# Side-chain swaps in a nanobody against an acyl carrier protein

Target, an acyl carrier protein from Bacillota: MTTFERVKNIIVDSLSCDADQVTLEANLKEDLDADSLEAVELIMAIEDEFGIEIPDEVSTTISTVQQIVDYIDQNA

Starting nanobody: QVQLQESGGGLVQAGGSLRLSCAASGSSVEYATVTWYRQAPGKQREWVATMDTKGNTEYASSVEGRFTLSRDNAKNTVYLQMNSLKPEDTAVYYCNLKILMFEYWGQGTQVTVSS

Structure prediction before any mutation:
């Protein structure tokens, strides 16, 4: 599976959203209706899946699925 | 929805102490970067102290050694212990929480330090 496909699966599970909503351009808050606790759980699940740590400075700038995928591709 | 309620402000003599509280509801202080700011009348808002999600703290040079930031996850509350207060510490103090792309502000609590 691609990085995007793996991230998409985690997002669908964590946010209980429709897979069709999860595009690279999707905004976690505005498009996928994540609240702050759901977003925290999602980032932690991504860190566990890919064996990475996302620093606070980076995680506070993340708002879209594309940004998550890009970080993973550059750091995992 | 997330709400932050600051409390613990008041009037205190120079050299005294106050503990400010920032109680959160609808989210968790455990996963937040917590920042206190202050704003005196006629001045720009000034950074005071920050605690990151791992518990590491930083302080403005004007307060370092006198102020201590702490977090109580069970009460979902952040504290700013202010010791050796000076008249120049007089300001409205604001609690700020950042959780990933989410940012929240409290309403502020007044601290007045008299000579």
């Amino acid at each position: 599976m691609t990085t995007f496909e793996r991230v998409k699966n985690i997002i669908v599970d964590s946010l209980s959203c429709d897979a069709d909503q999860v595009t690279l351009e999707a905004n976690l808050k505005e498009d996928l209706d994540a609240d702050s606790l759901e977003a925290v759980e999602l980032i932690m699940a991504i860190e566990d899946e890919f064996g990475i740590e996302i620093p606070d400075e980076v995680s506070t700038t993340i708002s879209t699925v594309q940004q998550i995928v890009d970080y993973i591709d550059q750091n995992a | 929805q997330v709400q932050l309620q600051e409390s613990g402000g008041g009037l205190v003599q120079a050299g005294g102490s106050l503990r400010l509280s920032c109680a959160a509801s609808g989210s968790s202080v455990e996963y937040a970067t917590v920042t206190w700011y202050r704003q005196a009348p006629g001045k720009q808002r000034e950074w005071v102290a920050t605690m990151d999600t791992k518990g590491n703290t930083e302080y403005a040079s004007s307060v370092e050694g006198r102020f201590t930031l702490s977090r109580d996850n069970a009460k979902n509350t952040v504290y700013l212990q202010m010791n050796s207060l000076k008249p120049e510490d007089t300001a409205v103090y604001y609690c700020n929480l950042k959780i990933l792309m989410f940012e929240y502000w409290g309403q502020g609590t007044q601290v007045t330090v008299s000579s």

The site combined a largely nonpolar helical surface (Leu28, Leu37, Ala39, Val40, Ile43 and Met44, plus Ile62 in a loop) with polar residues such as Lys29, Asp35, Ser36, Glu53, Asp56 and Ser59. The nanobody met it with all three binding loops, CDR1 to CDR3. Residues are numbered sequentially along each chain, not by an antibody convention.

All structures and outcomes here were computed predictions, not measurements. Each trial made its swaps in the template, the best design up to that point, and was compared with it.

## Trial 1: N56G and M101I

Swapping N56G in CDR2 and M101I in CDR3 was predicted to destabilize the complex. The binder's Asn56 had made no lasting contact, whereas Met101 had rested against the target's Ile62. The variant could not be placed reliably, leaving either swap a possible cause.

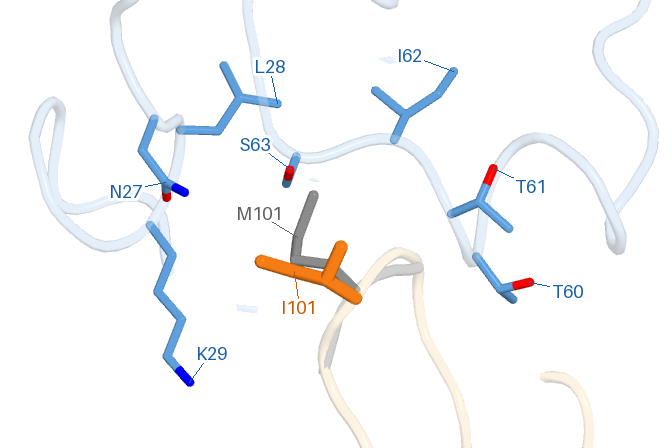
M101I near target Leu28, Lys29 and Ile62, with the old side chain gray, the new one orange and target residues blue. Here and below, any dashes link polar atoms that lie close in one sampled model; the text counts only contacts that most of the models share.

## Trial 2: T53S and F102L

A large destabilization was predicted for T53S in CDR2 with F102L in CDR3. Thr53 had hydrogen-bonded to the target's Asp56 and packed against it, while Phe102 had covered target Lys29, Asp35 and Ser36. Both swaps removed packing surface, a possible reason why no dependable binding geometry emerged.

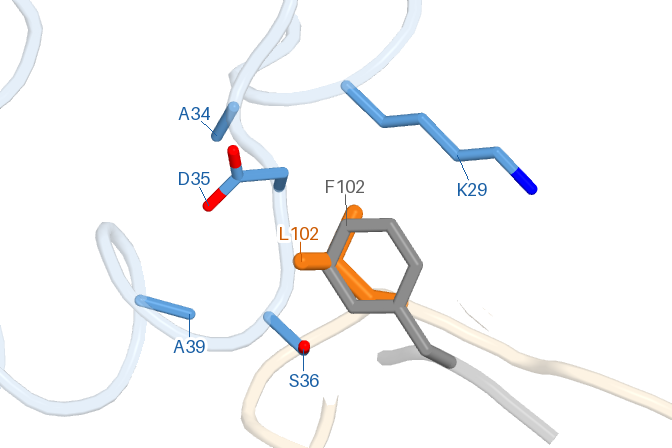
F102L beside target Lys29, Asp35 and Ser36.

## Trial 3: S27G

S27G in CDR1 left predicted stability essentially unchanged. Serine had hydrogen-bonded to the target's Ser36, which glycine only grazed. That bond apparently contributed little, as is common where water can substitute. The template kept serine.

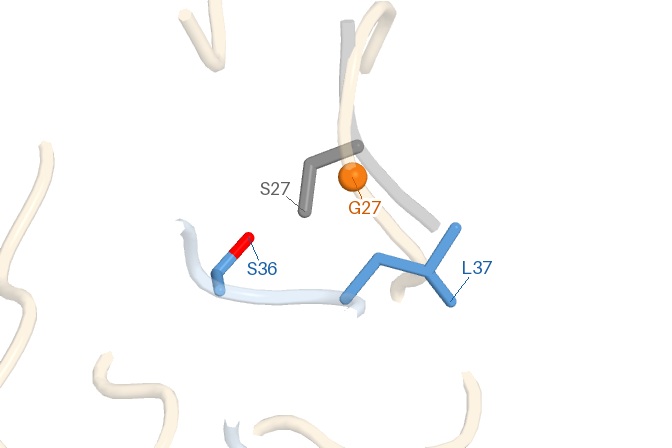
S27G beside target Ser36 and Leu37.

## Trial 4: D52E

Lengthening a CDR2 acid with D52E made no real difference to predicted stability. Glutamate packed against the target's Asp56 but preserved the close approach of two negative charges. Binder Thr33 gained a hydrogen bond to Asp56 and Met101 reached target Lys29, while Ile99 lost target Ser36. The swap was not kept.

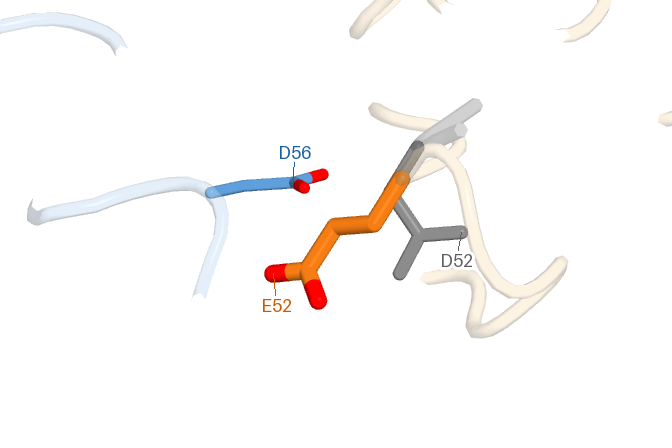
D52E beside target Asp56.

## Trial 5: T33I

T33I in CDR1 was predicted to stabilize the complex. Threonine had scarcely reached the target's Asp56, whereas isoleucine packed against it. Even a charged residue offers carbon atoms to pack on, and the larger side chain plausibly closed a gap. This variant became the template.

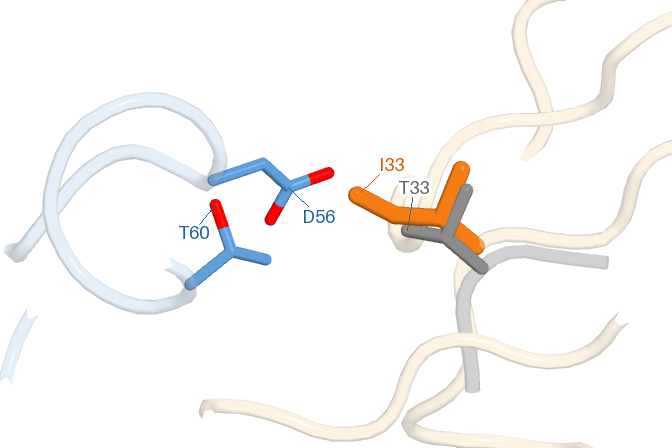
T33I near target Asp56 and Thr60.

## Trial 6: Y31L

The CDR1 swap Y31L was predicted to destabilize the complex. In the new template, Tyr31 lay across the target's Val40 and Met44, but leucine reached only Val40. Nonpolar character alone seemed insufficient without the span of a ring.

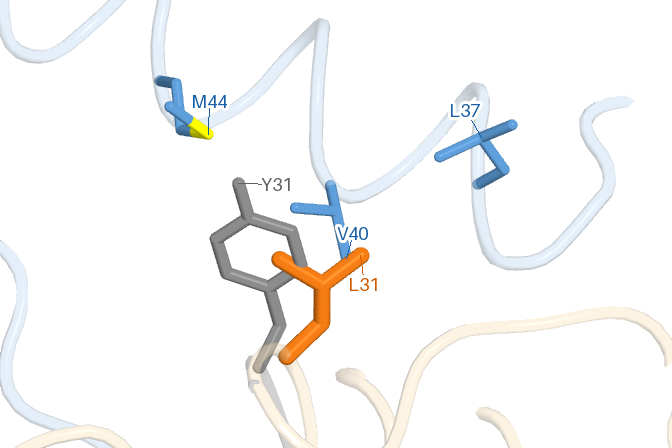
Y31L near target Leu37, Val40 and Met44.

## Trial 7: G26I

Predicted stability held about level with G26I in CDR1. Glycine had brushed the target's Ser36 and Leu37, and isoleucine found no steady partner, although binder Tyr104 gained a hydrogen bond to Ser36. The added bulk apparently buried nothing useful, and glycine stayed.

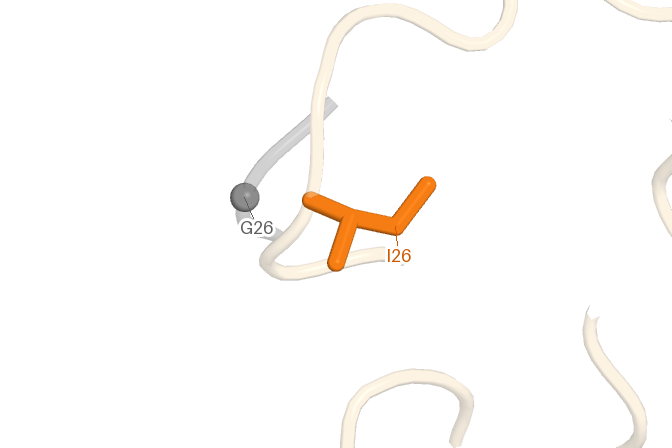
G26I, with no target residue close enough to be drawn.

## Trial 8: T53I and M101F

Together, T53I in CDR2 and M101F in CDR3 were predicted to destabilize the complex greatly. Isoleucine lacked the hydroxyl that Thr53 had offered target Asp56. Phenylalanine replaced a flexible methionine that, in this template, lightly touched target Leu28, Ala39, Ser59, Thr60 and Ile62. With no reliable placement, the two effects could not be separated.

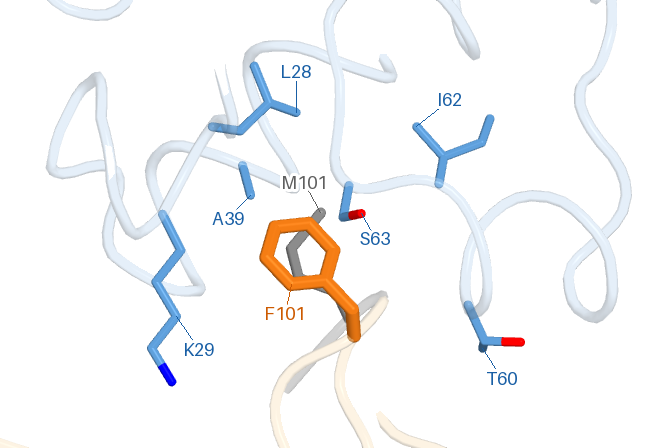
M101F near target Leu28, Lys29 and Ile62.

## Trial 9: T53L and K54Y

The CDR2 pair T53L and K54Y brought a large predicted destabilization. Leu53 still packed on the target's Asp56, but both hydrogen bonds disappeared. Tyr54 gave up lysine's salt bridge to target Glu53 for glancing contact with Asp56 and Glu57, and binder Ile33 lost its hold on Asp56. New CDR3 contacts with target Ser63 and Ala34, and relief of the Asp52 charge conflict, apparently could not compensate.

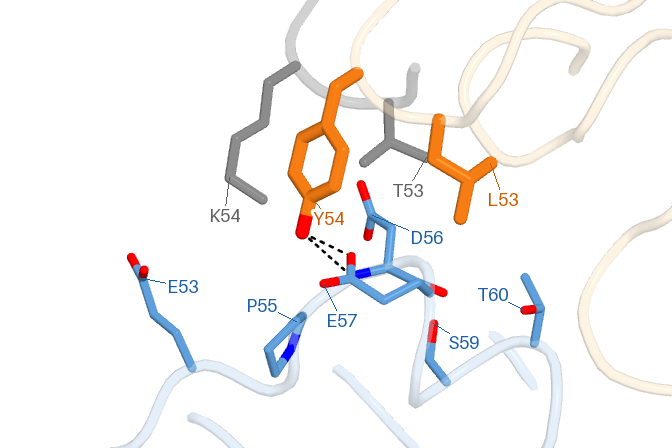
T53L and K54Y near target Glu53, Asp56 and Glu57.

## Trial 10: L100W

L100W in CDR3 was predicted to destabilize the complex. Leucine had nestled among the target's Ala39, Val40, Ile43 and Ser59. Tryptophan lost Val40 but added Leu28, Leu42, Ile62, Ile68 and a hydrogen bond to the Ser59 backbone. These richer contacts did not explain the outcome, though wedging a large ring toward the target's core may have carried a cost.

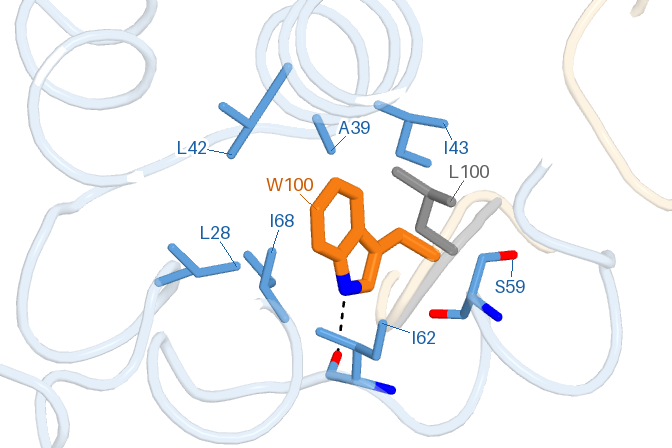
L100W among target Leu28, Ala39, Leu42, Ile43 and Ile62.

## Trial 11: K54E and M101P

Combining K54E in CDR2 with M101P in CDR3 was predicted to destabilize the complex severely. The first put a negative charge where lysine had paired with target Glu53, and the second constrained the loop's backbone. Either could explain why the variant found no convincing position.

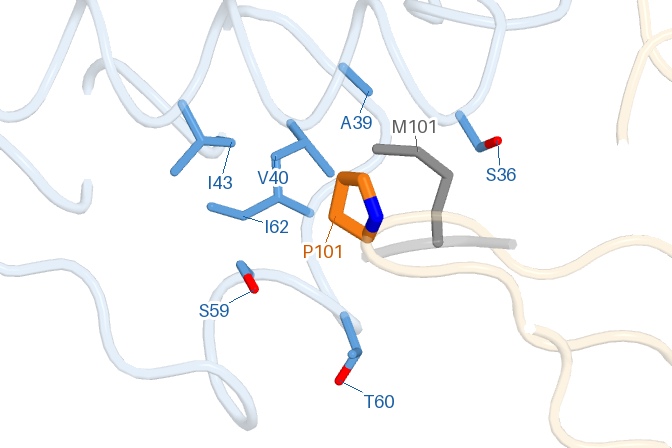
M101P near target Ala39, Thr60 and Ile62.

## Trial 12: S28H and F102L

For S28H in CDR1 with F102L in CDR3, the predicted destabilization was large. Ser28 had only skimmed the target's Leu37, whereas Phe102 had lain against Lys29, Asp35 and Ser36. As in trial 2, placement became uncertain, casting suspicion on the shared F102L without isolating it.

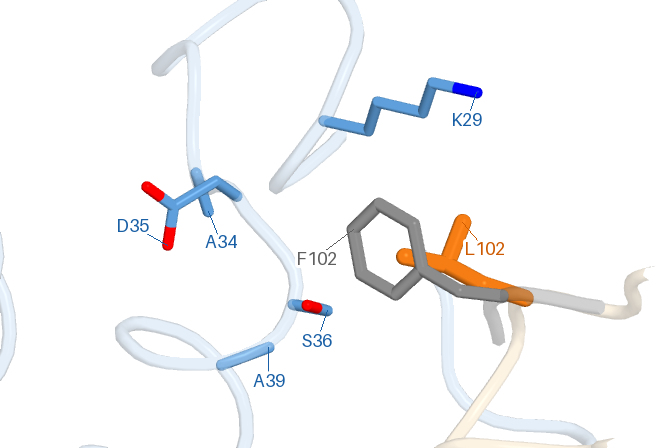
F102L beside target Lys29, Ala34, Asp35 and Ser36.

## Trial 13: L100Y and M101F

Two CDR3 swaps, L100Y and M101F, were jointly predicted to destabilize the complex. Tyr100 kept leucine's four partners, and Phe101 packed on target Leu28, Lys29, Ile62 and Ser63. The contacts offered no clear explanation, although adjacent rings may have crowded the loop.

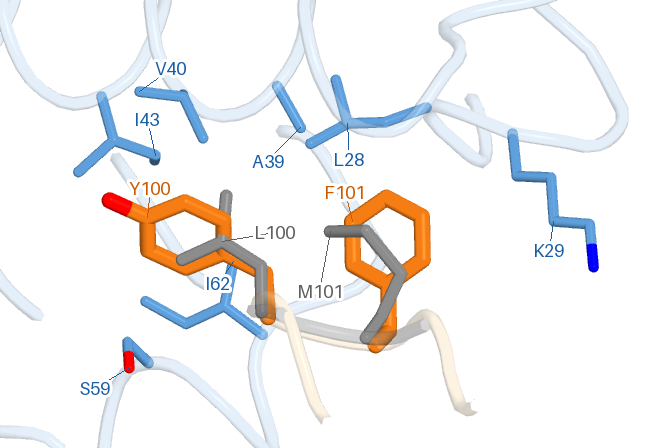
L100Y and M101F near target Leu28, Val40, Ile43 and Ile62.

## Trial 14: I99L and F102M

In CDR3, I99L with F102M was predicted to destabilize the complex sharply. Both original residues had packed on the target's Ser36, and the variant had no trustworthy binding geometry. Flexible methionine may have been a poor substitute for the flat phenyl ring.

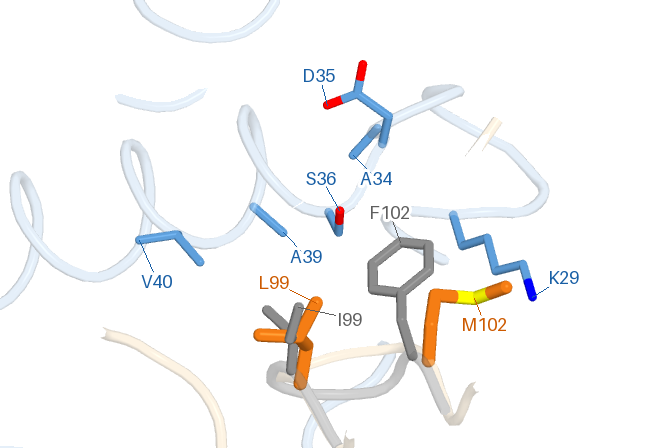
F102M and I99L, laid onto the earlier design's pose, near target Lys29, Asp35, Ser36 and Val40.

## Trial 15: I99L

Alone, I99L in CDR3 was predicted neither to stabilize nor to destabilize the complex appreciably. Leucine kept the contact with target Ser36 and added Val40. This tolerance pointed to F102M, alone or in combination, as the problem in trial 14. The template retained isoleucine.

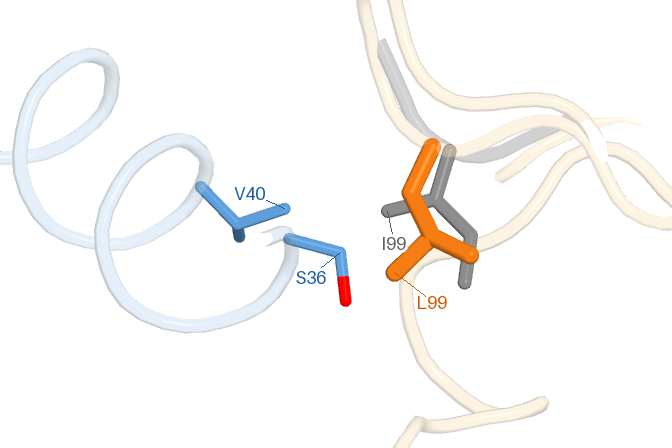
I99L beside target Ser36 and Val40.

## Trial 16: M101R

M101R in CDR3 was predicted to destabilize the complex greatly. Methionine had sat loosely beside the target's Leu28, Ala39 and Ile62, and the arginine variant could not be positioned with confidence. Although the target was acidic overall, this largely nonpolar spot probably could not compensate a charge for the water it shed.

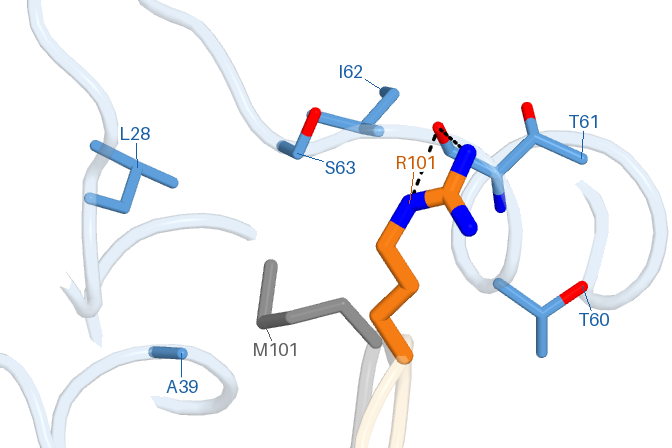
M101R near target Leu28, Ala39 and Ile62.

## Trial 17: Y31W and L100V

Y31W in CDR1 with L100V in CDR3 was predicted to stabilize the complex greatly. Trp31 covered the same target Val40 and Met44, and Val100 retained Ala39, Val40, Ile43 and Ser59. Meanwhile, Met101 settled onto target Ile62 and Phe102 gained Ala39. A broader ring and a more compact residue may have let the loops seat more closely, but neither swap was tested alone. Both entered the template.

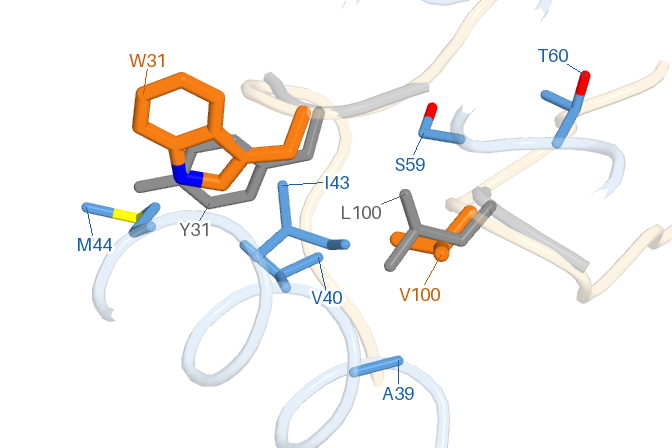
L100V and Y31W near target Ala39, Val40, Ile43 and Met44.

## Trial 18: T53E

T53E in CDR2 produced a large predicted destabilization. Threonine's hydrogen bonds and packing with the target's Asp56 gave way to a confrontation between like charges, and binder Tyr104 lost contact with target Ser36. Repulsion probably compounded the loss of a closely fitted polar contact, and threonine stayed.

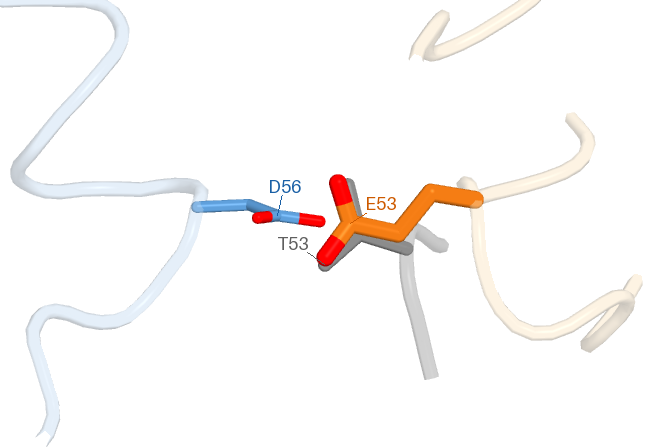
T53E beside target Asp56.

## The resulting design

The best design came from trial 17 and carried Y31W, T33I and L100V. It was predicted to form a far more stable complex than the starting nanobody, with moderate confidence in the modelled interface.

Final nanobody: QVQLQESGGGLVQAGGSLRLSCAASGSSVEWAIVTWYRQAPGKQREWVATMDTKGNTEYASSVEGRFTLSRDNAKNTVYLQMNSLKPEDTAVYYCNLKIVMFEYWGQGTQVTVSS

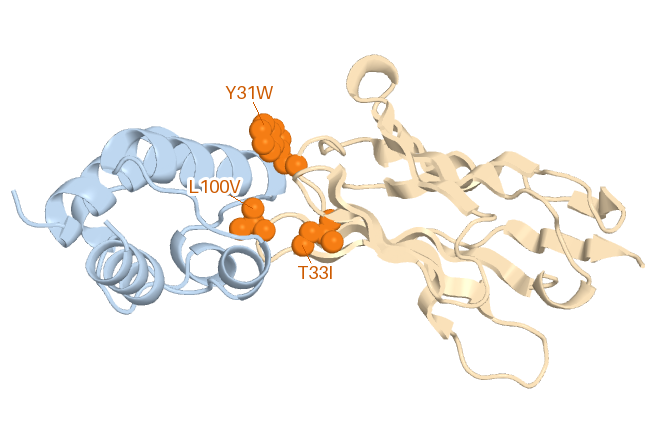
The final complex, with the target pale blue, the binder pale orange and side chains that differ from the start as orange spheres.

## What this target wanted from a binder

On the target's nonpolar surface, the predictions favored a broad aromatic ring at binder position 31, spanning Val40 and Met44, together with a compact aliphatic residue at 100, against Ala39 and Ile43. They also favored flexible, uncharged Met101 near target Leu28 and Ile62, and Phe102 over target Lys29, Asp35 and Ser36.

On the acidic side, they favored Ile33 packing against target Asp56, Thr53 hydrogen-bonding to it, and Lys54 pairing with target Glu53. Every variant that replaced Thr53, Lys54, Met101 or Phe102 fared worse, although most carried two swaps. The swaps tried singly at binder positions 26, 27, 52 and 99 mattered little.

The predictions argued against shrinking position 31 to leucine, placing a large ring at 100, introducing arginine at 101, or setting an acid at 53 opposite the target's Asp56.